The starting design was a 92-residue helical minibinder that laid its third helix along a largely helical face of its target, a Rap1a immunity protein domain-containing protein from Hyphomicrobiales. All structures and binding effects described here were computed, not measured.

Target sequence: MKTPVLSATSSLAAVLLLSCFGNLALAEEPTFAKLQGMCRNEADPLQYGYCIGFVEAIALRIAHENKNCTFLQDFIDSTNGNLAFPDLIGDLDPKEYSKDAFGAVEKFFYSKGCS

Starting design: NEQTEEEVEEEIERLKRKLRKLLKEAKKSYKKKGIPFTHAKKAFEKAMENNDMERIHELLQRLYFGMKYLGIDPKKAEELLKAVQEFLERNA

The predicted pose of the binder on its target:
């Protein structure tokens, strides 16, 4: 078999894919306490942005599944509606929620009538 | 059109007094909804100590939306947010 398997573009593409895959393989869901720490870390846009994105994705899914959820109604209708989520999530008592971040955020939204 | 340094400082202090009153009311309302008000209150207090009116504006936006999400009447937060915005526009 000749150099086609050895082309620089194929090798570079494989390396780039492995780099992305490696990051995904290390992307373990945070504990809820760790997520809350990110939500409080306004000085670190990567962590703070992670908090916003994580919570927003769950809010949008729940709002899509439950169109009558008035708690999230303003979020759907507002381009900046997620500005409050870091404060709301960061202040919750982690002992009252599941240890995994996904389940904790779901429980919070469900507790506001979005089940 | 031009304010003296003393007039600007007096306006800042007036806005901070209104903010302290708003924060006291917000803490009570958040408690009734089962949400602590510790993180936001600490951030506001730091901003007030530094007279950081731009930061206060940002925090008021977050408070306004938090109140809307919790079903708390956001009118007083909205009024103060507008007053701080007008202050920032005059002193830009």
């Amino acid at each position: 078999m000749k150099t086609p398997v050895l082309s620089a573009t194929s090798s570079l593409a494989a390396v780039l894919l492995l780099s992305c895959f490696g990051n995904l393989a290390l992307a373990e869901e945070p504990t809820f306490a760790k997520l809350q720490g990110m939500c409080r870390n306004e000085a670190d846009p990567l962590q703070y942005g992670y908090c916003i994105g994580f919570v927003e994705a769950i809010a949008l899914r729940i709002a899509h599944e439950n169109k009558n959820c008035t708690f999230l109604q303003d979020f759907i209708d507002s381009t900046n509606g997620n500005l409050a989520f870091p404060d709301l999530i960061g202040d919750l008592d982690p002992k009252e929620y599941s240890k995994d971040a996904f389940g904790a955020v779901e429980k919070f939204f469900y507790s506001k009538g979005c089940s | 059109n031009e304010q003296t340094e003393e007039e600007v400082e007096e306006e800042i202090e007036r806005l901070k007094r209104k903010l302290r009153k708003l924060l006291k009311e917000a803490k009570k309302s958040y408690k009734k909804k089962g949400i602590p008000f510790t993180h936001a209150k600490k951030a506001f207090e730091k901003a007030m100590e530094n007279n950081d009116m731009e930061r206060i504006h940002e925090l008021l936006q977050r408070l306004y939306f938090g109140m809307k999400y919790l079903g708390i009447d956001p009118k007083k937060a909205e009024e103060l947010l507008k007053a701080v915005q007008e202050f920032l526009e005059r002193n830009a």

On the binder's third helix, Phe65, Tyr69 and Leu70 faced a mostly nonpolar patch, while Arg55 and Arg62 reached toward acidic side chains. The loop between the first two helices lay beside the target's Asp91 and Leu92. On either side of it, the binder's Lys33 and His39 made backbone hydrogen bonds to target Lys112 and Asp91, respectively. Each mutant was built on, and compared with, the best design so far, which I call the template.

The first mutant was Arg62Ala/Lys68His. Arg62 had formed salt bridges with the target's Glu42 and Asp87, hydrogen-bonded to its Tyr48 and rested on its Leu83, whereas Lys68 only grazed its Asp74. The pair was disfavored by the calculation, and the binder could not be placed reliably. Losing the arginine's polar network seems the likelier cause, although neither substitution was tested alone.

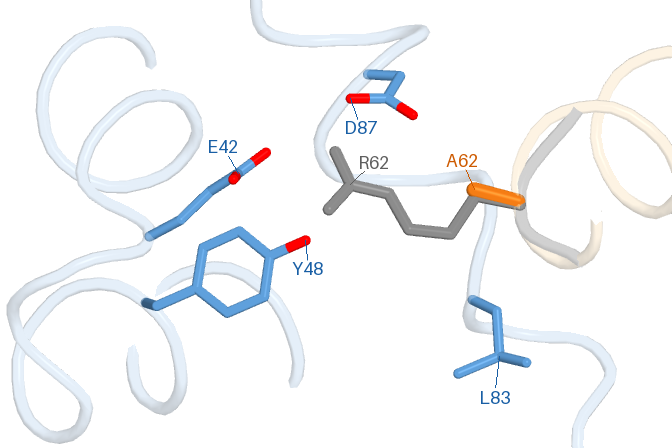
Arg62Ala laid onto the template's pose, with the old side chain gray, the new one orange, and target Glu42, Tyr48, Leu83 and Asp87 blue. In every panel, a dashed line is a polar contact in that particular model; a bond that most other predictions lack is treated as absent in the text.

Tyr69Phe removed the hydroxyl from a ring that lay against target Phe71, Phe75, Ala84, Phe85 and Leu88. This mutant was predicted to bind much more tightly and became the template. The ring left Ala84 but now also reached the target's Leu72, Phe108, Phe109, Lys112 and Gly113. Presumably it could settle deeper into the hydrophobic pocket once it had no polar group to bury. Elsewhere, binder Ala40 gained a backbone hydrogen bond to target Asp91, while Pro36 lost touch with that aspartate and Arg62 gave up its bond to target Tyr48.

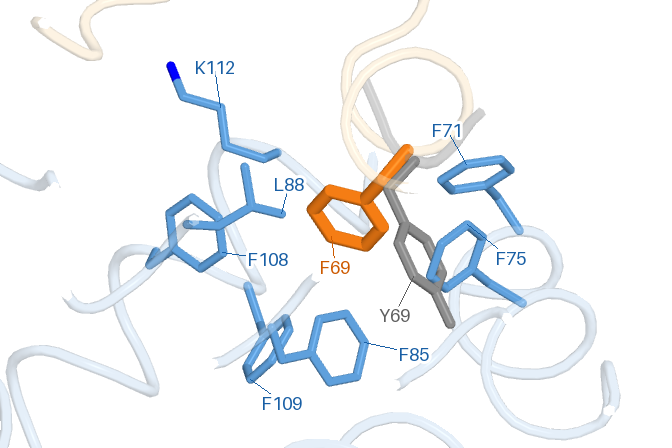
Tyr69Phe among target Phe71, Phe75, Phe85, Leu88, Phe108, Phe109 and Lys112.

His39Trp/Phe69Glu changed that same ring together with a histidine that leaned on target Arg40 and Asp91. It underperformed badly in silico, and no dependable binding mode emerged. A carboxylate is costly to bury among phenylalanines and leucines, so I suspect the glutamate, though the bulky tryptophan may have contributed.

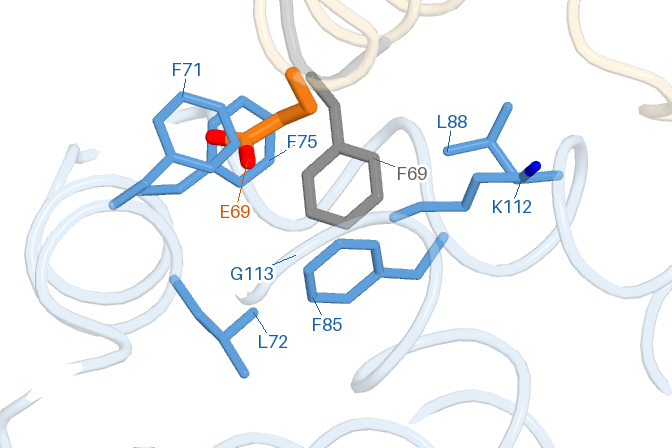
Phe69Glu laid onto the template's pose, with target Phe71, Leu72, Phe75, Phe85 and Leu88.

In Glu58Lys/Phe69Leu, the pocket ring became aliphatic and a glutamate lying near the like-charged target Glu42 became basic. The result was far inferior by the score. Lys58 found no steady partner, and Leu69 touched only the target's Phe71 and Phe85. Any relief of charge repulsion was apparently outweighed by an underfilled pocket.

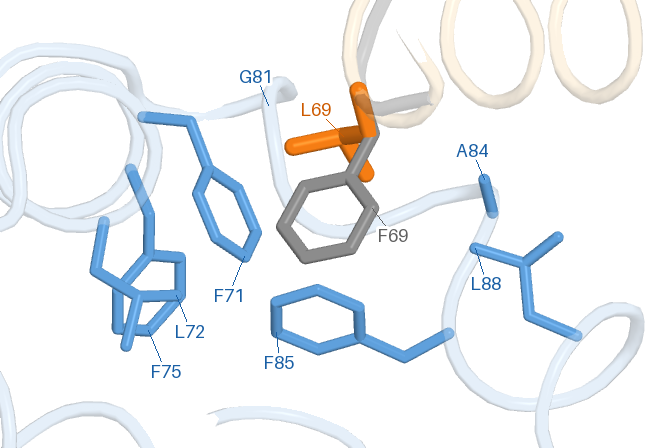
Phe69Leu beside target Phe71, Leu72, Phe75, Ala84, Phe85 and Leu88.

Arg55Asn replaced an arginine that formed a salt bridge with target Glu42. The substitution was expected to reduce affinity sharply. Asn55 made no lasting contact with the target, probably because it has neither the reach nor the charge to pair with the glutamate. As a single change, it suggested that this salt bridge mattered even with Arg62 engaging the same acid.

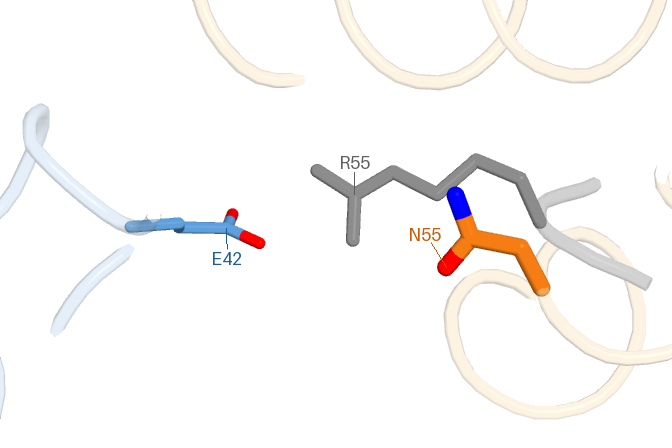
Arg55Asn opposite target Glu42.

Leu70Ser altered the neighbor of Phe69, a leucine resting on target Leu88 and Lys112. The calculation strongly disfavored it. The serine merely brushed target Phe71 and Leu88, and the effect spread: Phe69 lost contact with target Phe85 and Phe108, and Ala40 lost its bond to target Asp91, although Pro36 touched that residue again. Leu70 thus seemed to help seat the adjacent ring as well as covering nonpolar surface itself.

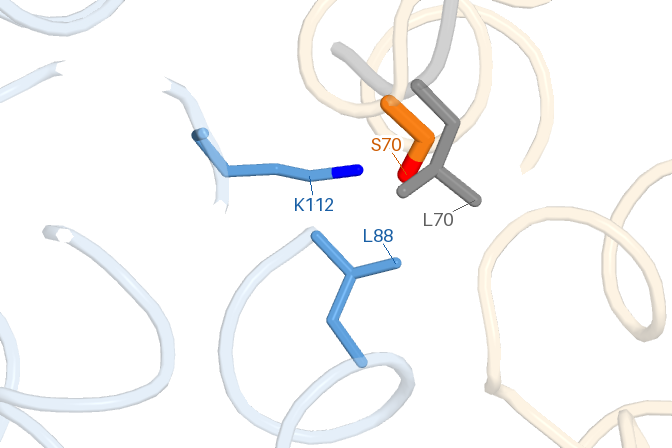
Leu70Ser with target Leu88 and Lys112.

In the binder's loop, Ile35Tyr put an aromatic ring where isoleucine had contacted target Asp91 and Leu92. Weaker binding was predicted. The tyrosine lay against target Leu92 and Phe108, and Pro36 regained target Asp91. However, Lys33 and Leu70 both lost their hold on target Lys112, and Phe69 drew away from target Gly113. The larger side chain may have made room for itself at its neighbors' expense.

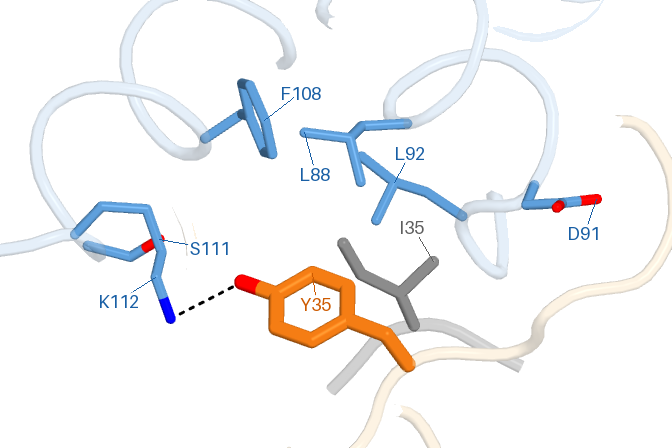
Ile35Tyr near target Leu88, Asp91, Leu92, Phe108 and Lys112.

Phe37Trp/Glu58Ala enlarged a loop residue that scarcely reached target Asp91 and removed the negative charge near target Glu42. This mutant was much inferior by the score and had no trustworthy docked arrangement. The sparse original contacts do not explain so large an effect, and it cannot be assigned to either substitution.

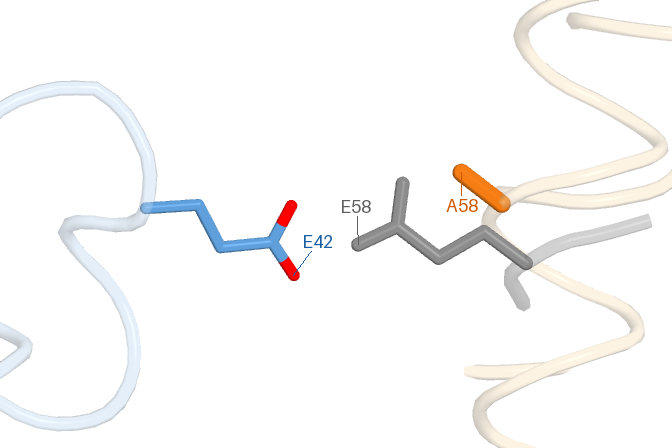
Glu58Ala and target Glu42.

Gly66Trp introduced a large side chain where the third helix had only skimmed target Ala84 and Leu88. It was predicted to bind far more weakly, with its position on the target left uncertain. The glycine probably allowed the helix to approach closely, leaving no room for an indole. A residue with little contact does not necessarily mark a cavity waiting to be filled.

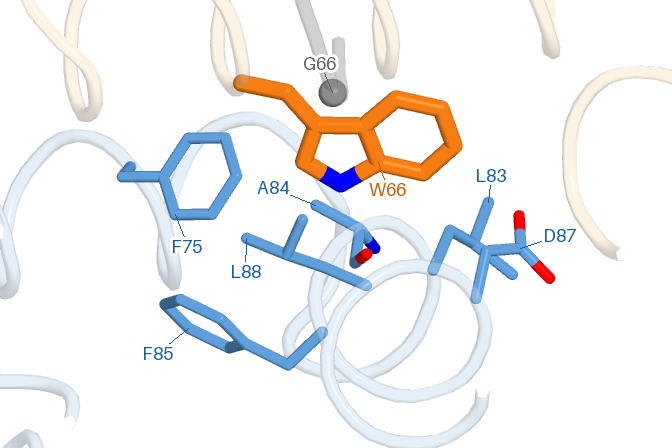
Gly66Trp facing target Phe75, Leu83, Ala84, Phe85, Asp87 and Leu88.

Phe69Leu was then made alone, replacing the ring lodged in the target's aromatic pocket. It underperformed in silico by a wide margin. The leucine retained only target Phe71, Phe85 and Leu88, and binder Ile35 slipped off target Asp91. This substitution could therefore account for the earlier Glu58Lys/Phe69Leu result. Hydrophobicity alone appeared insufficient without the length and flat face of the ring.

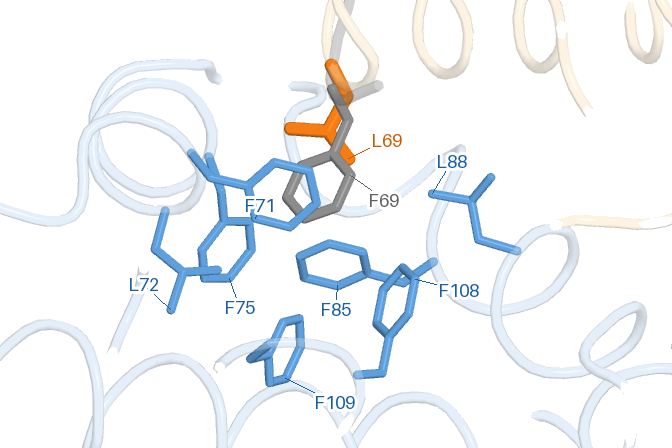
Phe69Leu amid target Phe71, Leu72, Phe75, Phe85, Leu88, Phe108 and Phe109.

Pro36Arg/His39Phe exchanged a proline in glancing contact with target Asp91 and Asp93, and the histidine lying on target Arg40 and Asp91. The combination was expected to enhance affinity and was carried forward as the new template. Despite sitting near the positive target Arg40, Arg36 made a main-chain hydrogen bond with target Asp91 and further bonds to the backbone of that residue and of Leu92. Phe39 preserved the histidine's contacts. In addition, binder Tyr30 met target Leu88, Gln61 hydrogen-bonded to target Asn80, and Phe65 touched target Ser78. A better-anchored loop is a plausible explanation, but the credit belongs to the pair.

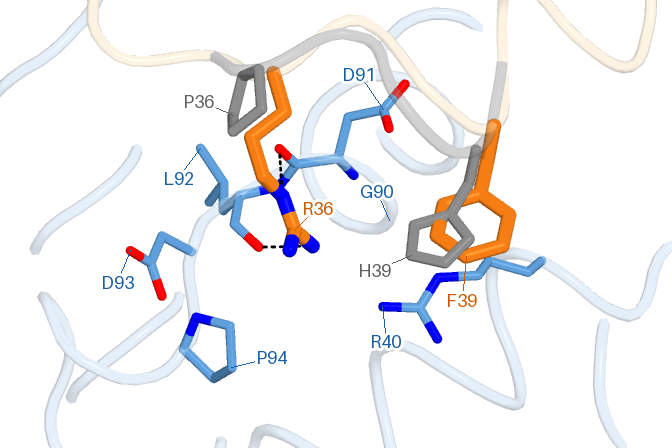
Pro36Arg/His39Phe alongside target Arg40 and the stretch from Gly90 to Pro94.

Phe69Arg placed a long, charged side chain where the ring had been enclosed by the target's phenylalanines and leucines. It was inferior by the score. The arginine lay along target Phe71, Gly81 and Phe85 and hydrogen-bonded to the backbone of the first two, but missed the rest of the pocket. Binder Phe65 picked up target Leu83, while Tyr30, Ile35 and Gln61 lost contacts. The new hydrogen bonds seemingly repaid only part of the lost packing.

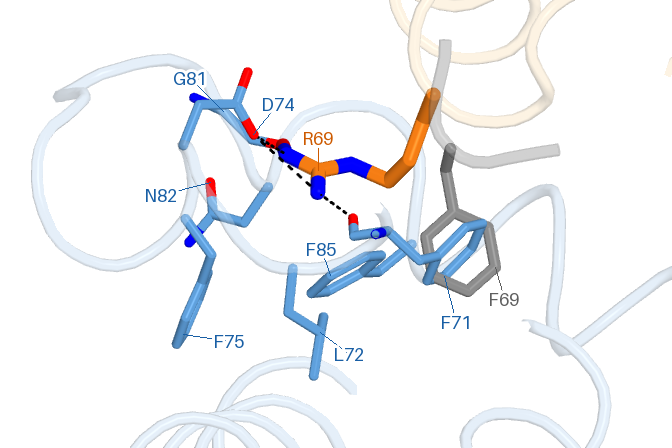
Phe69Arg with target Phe71, Leu72, Asp74, Phe75, Gly81 and Phe85.

Ile35Pro/Arg62Leu involved both the loop and the third helix. Ile35 had rested on target Asp91 and Leu92, and Arg62 had bridged target Glu42 and Asp87 while lying against its Asn80 and Leu83. The mutant was heavily disfavored by the calculation, which gave no convincing complex. Leucine cannot form those salt bridges and proline restricts the backbone, so either could have been responsible.

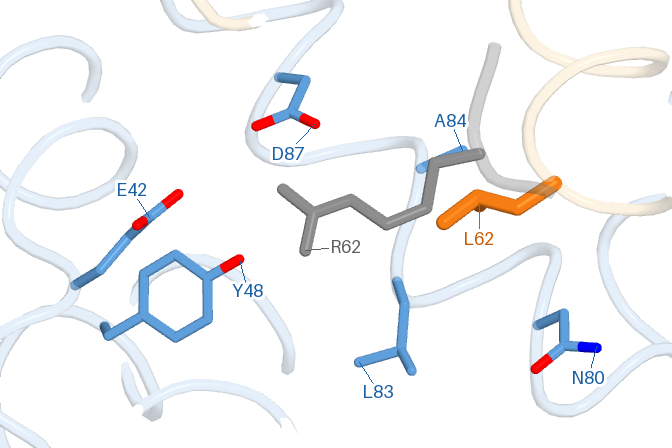
Arg62Leu near target Glu42, Tyr48, Asn80, Leu83 and Asp87.

Ala40Tyr added a ring near the start of the second helix, where alanine had made a backbone hydrogen bond to target Asp91. Predicted affinity was essentially unchanged, and the template kept its alanine. The tyrosine pressed against target Asp87 and hydrogen-bonded to it, and the binder's loop gained some packing. Meanwhile, Phe39 traded its packing against target Arg40 and Asp91 for Asp87, so gains and losses may simply have cancelled.

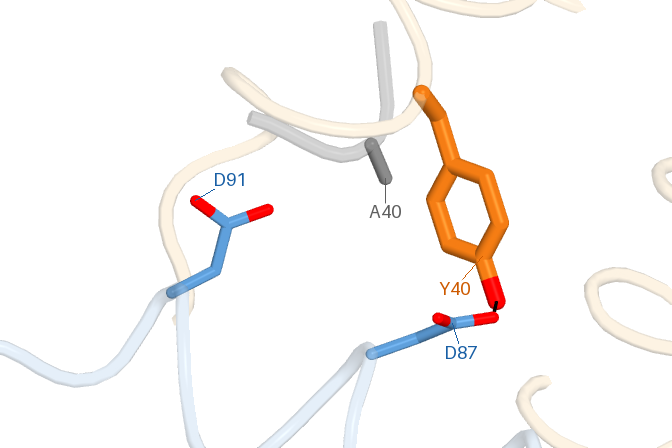
Ala40Tyr beside target Asp87 and Asp91.

Phe69Gly removed the side chain that spanned the pocket between target Phe71 and Phe109. A large reduction in affinity was predicted. Glycine hardly reached target Phe71 and Phe75, and the binder shifted, separating Gln61 from target Asn80 and Phe65 from target Phe75. The ring appeared to hold the whole helix in register.

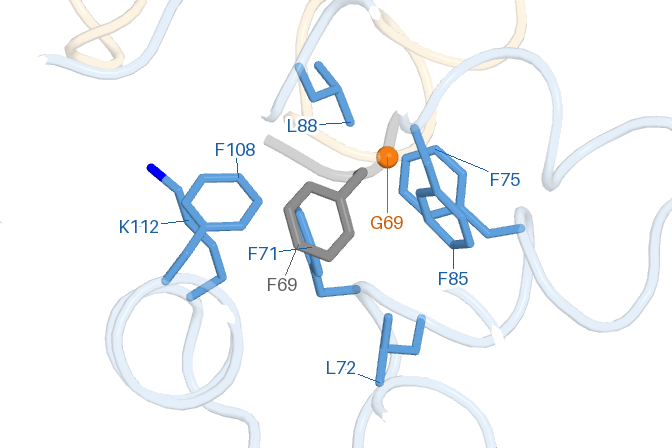
Phe69Gly among target Phe71, Leu72, Phe75, Phe85, Leu88 and Phe108.

Arg36Lys kept the charge of the loop residue that bonded to the backbone of target Asp91 and Leu92. It performed about as well as the template in silico, and arginine was retained. The lysine kept the main-chain bond to target Asp91 and lay against target Asp93, but lacked the arginine's other hydrogen bonds. Those were apparently dispensable, or offset by the new contact.

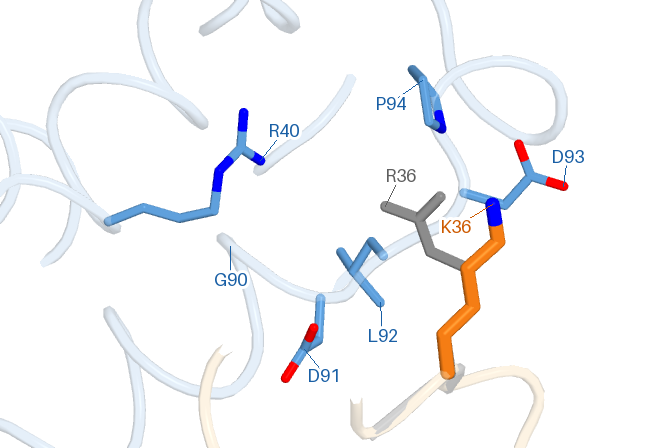
Arg36Lys with target Arg40, Asp91, Leu92 and Asp93.

Gly34Pro/Arg36Phe replaced the same backbone-bonding arginine along with a loop glycine that lightly touched target Leu92 and Lys112. The mutant was predicted to bind much more weakly and could not be positioned with confidence. Proline may have forbidden a turn that glycine allowed, although the phenylalanine's part remained unresolved.

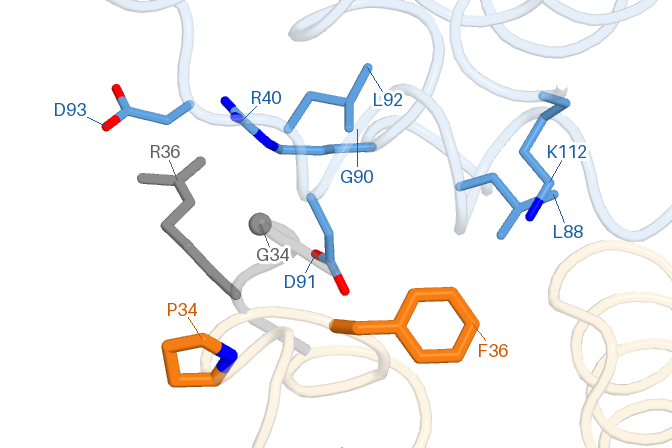
Gly34Pro/Arg36Phe near target Arg40, Leu88, Asp91, Leu92, Asp93 and Lys112.

The best design overall was thus Pro36Arg/His39Phe/Tyr69Phe, which had a confidently modelled interface and was predicted to bind far more tightly than the starting design.

Final design: NEQTEEEVEEEIERLKRKLRKLLKEAKKSYKKKGIRFTFAKKAFEKAMENNDMERIHELLQRLYFGMKFLGIDPKKAEELLKAVQEFLERNA

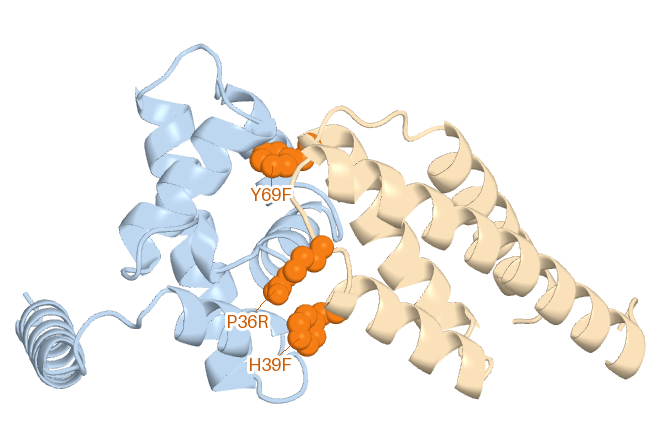
The final complex, with the target pale blue, the binder pale orange, and the side chains introduced by Pro36Arg/His39Phe/Tyr69Phe as orange spheres.

Against this target, the predictions favored above all a phenylalanine at binder position 69, filling the pocket lined by target Phe71, Leu72, Phe75, Phe85, Leu88, Phe108 and Phe109. Designs with a hydroxyl, a charge or a smaller side chain there all fared worse. Nearby, they favored a hydrophobic leucine over serine at 70, and glycine over bulky tryptophan at 66. The target's Glu42 and Asp87 were best met by long, positive side chains at binder positions 55 and 62, with direct evidence for Arg55 and only double mutants supporting Arg62.

Around the target's Asp91 and Leu92, the predictions favored a binder loop and helix start that offered backbone hydrogen bonds, with arginine or lysine at 36 alongside phenylalanine at 39, and isoleucine rather than tyrosine at 35. Position 40 accepted alanine or tyrosine about equally. Proline at 34 or 35 and tryptophan at 37 or 39 appeared only in strongly disfavored double mutants, so they warrant caution, though their individual effects remained unknown.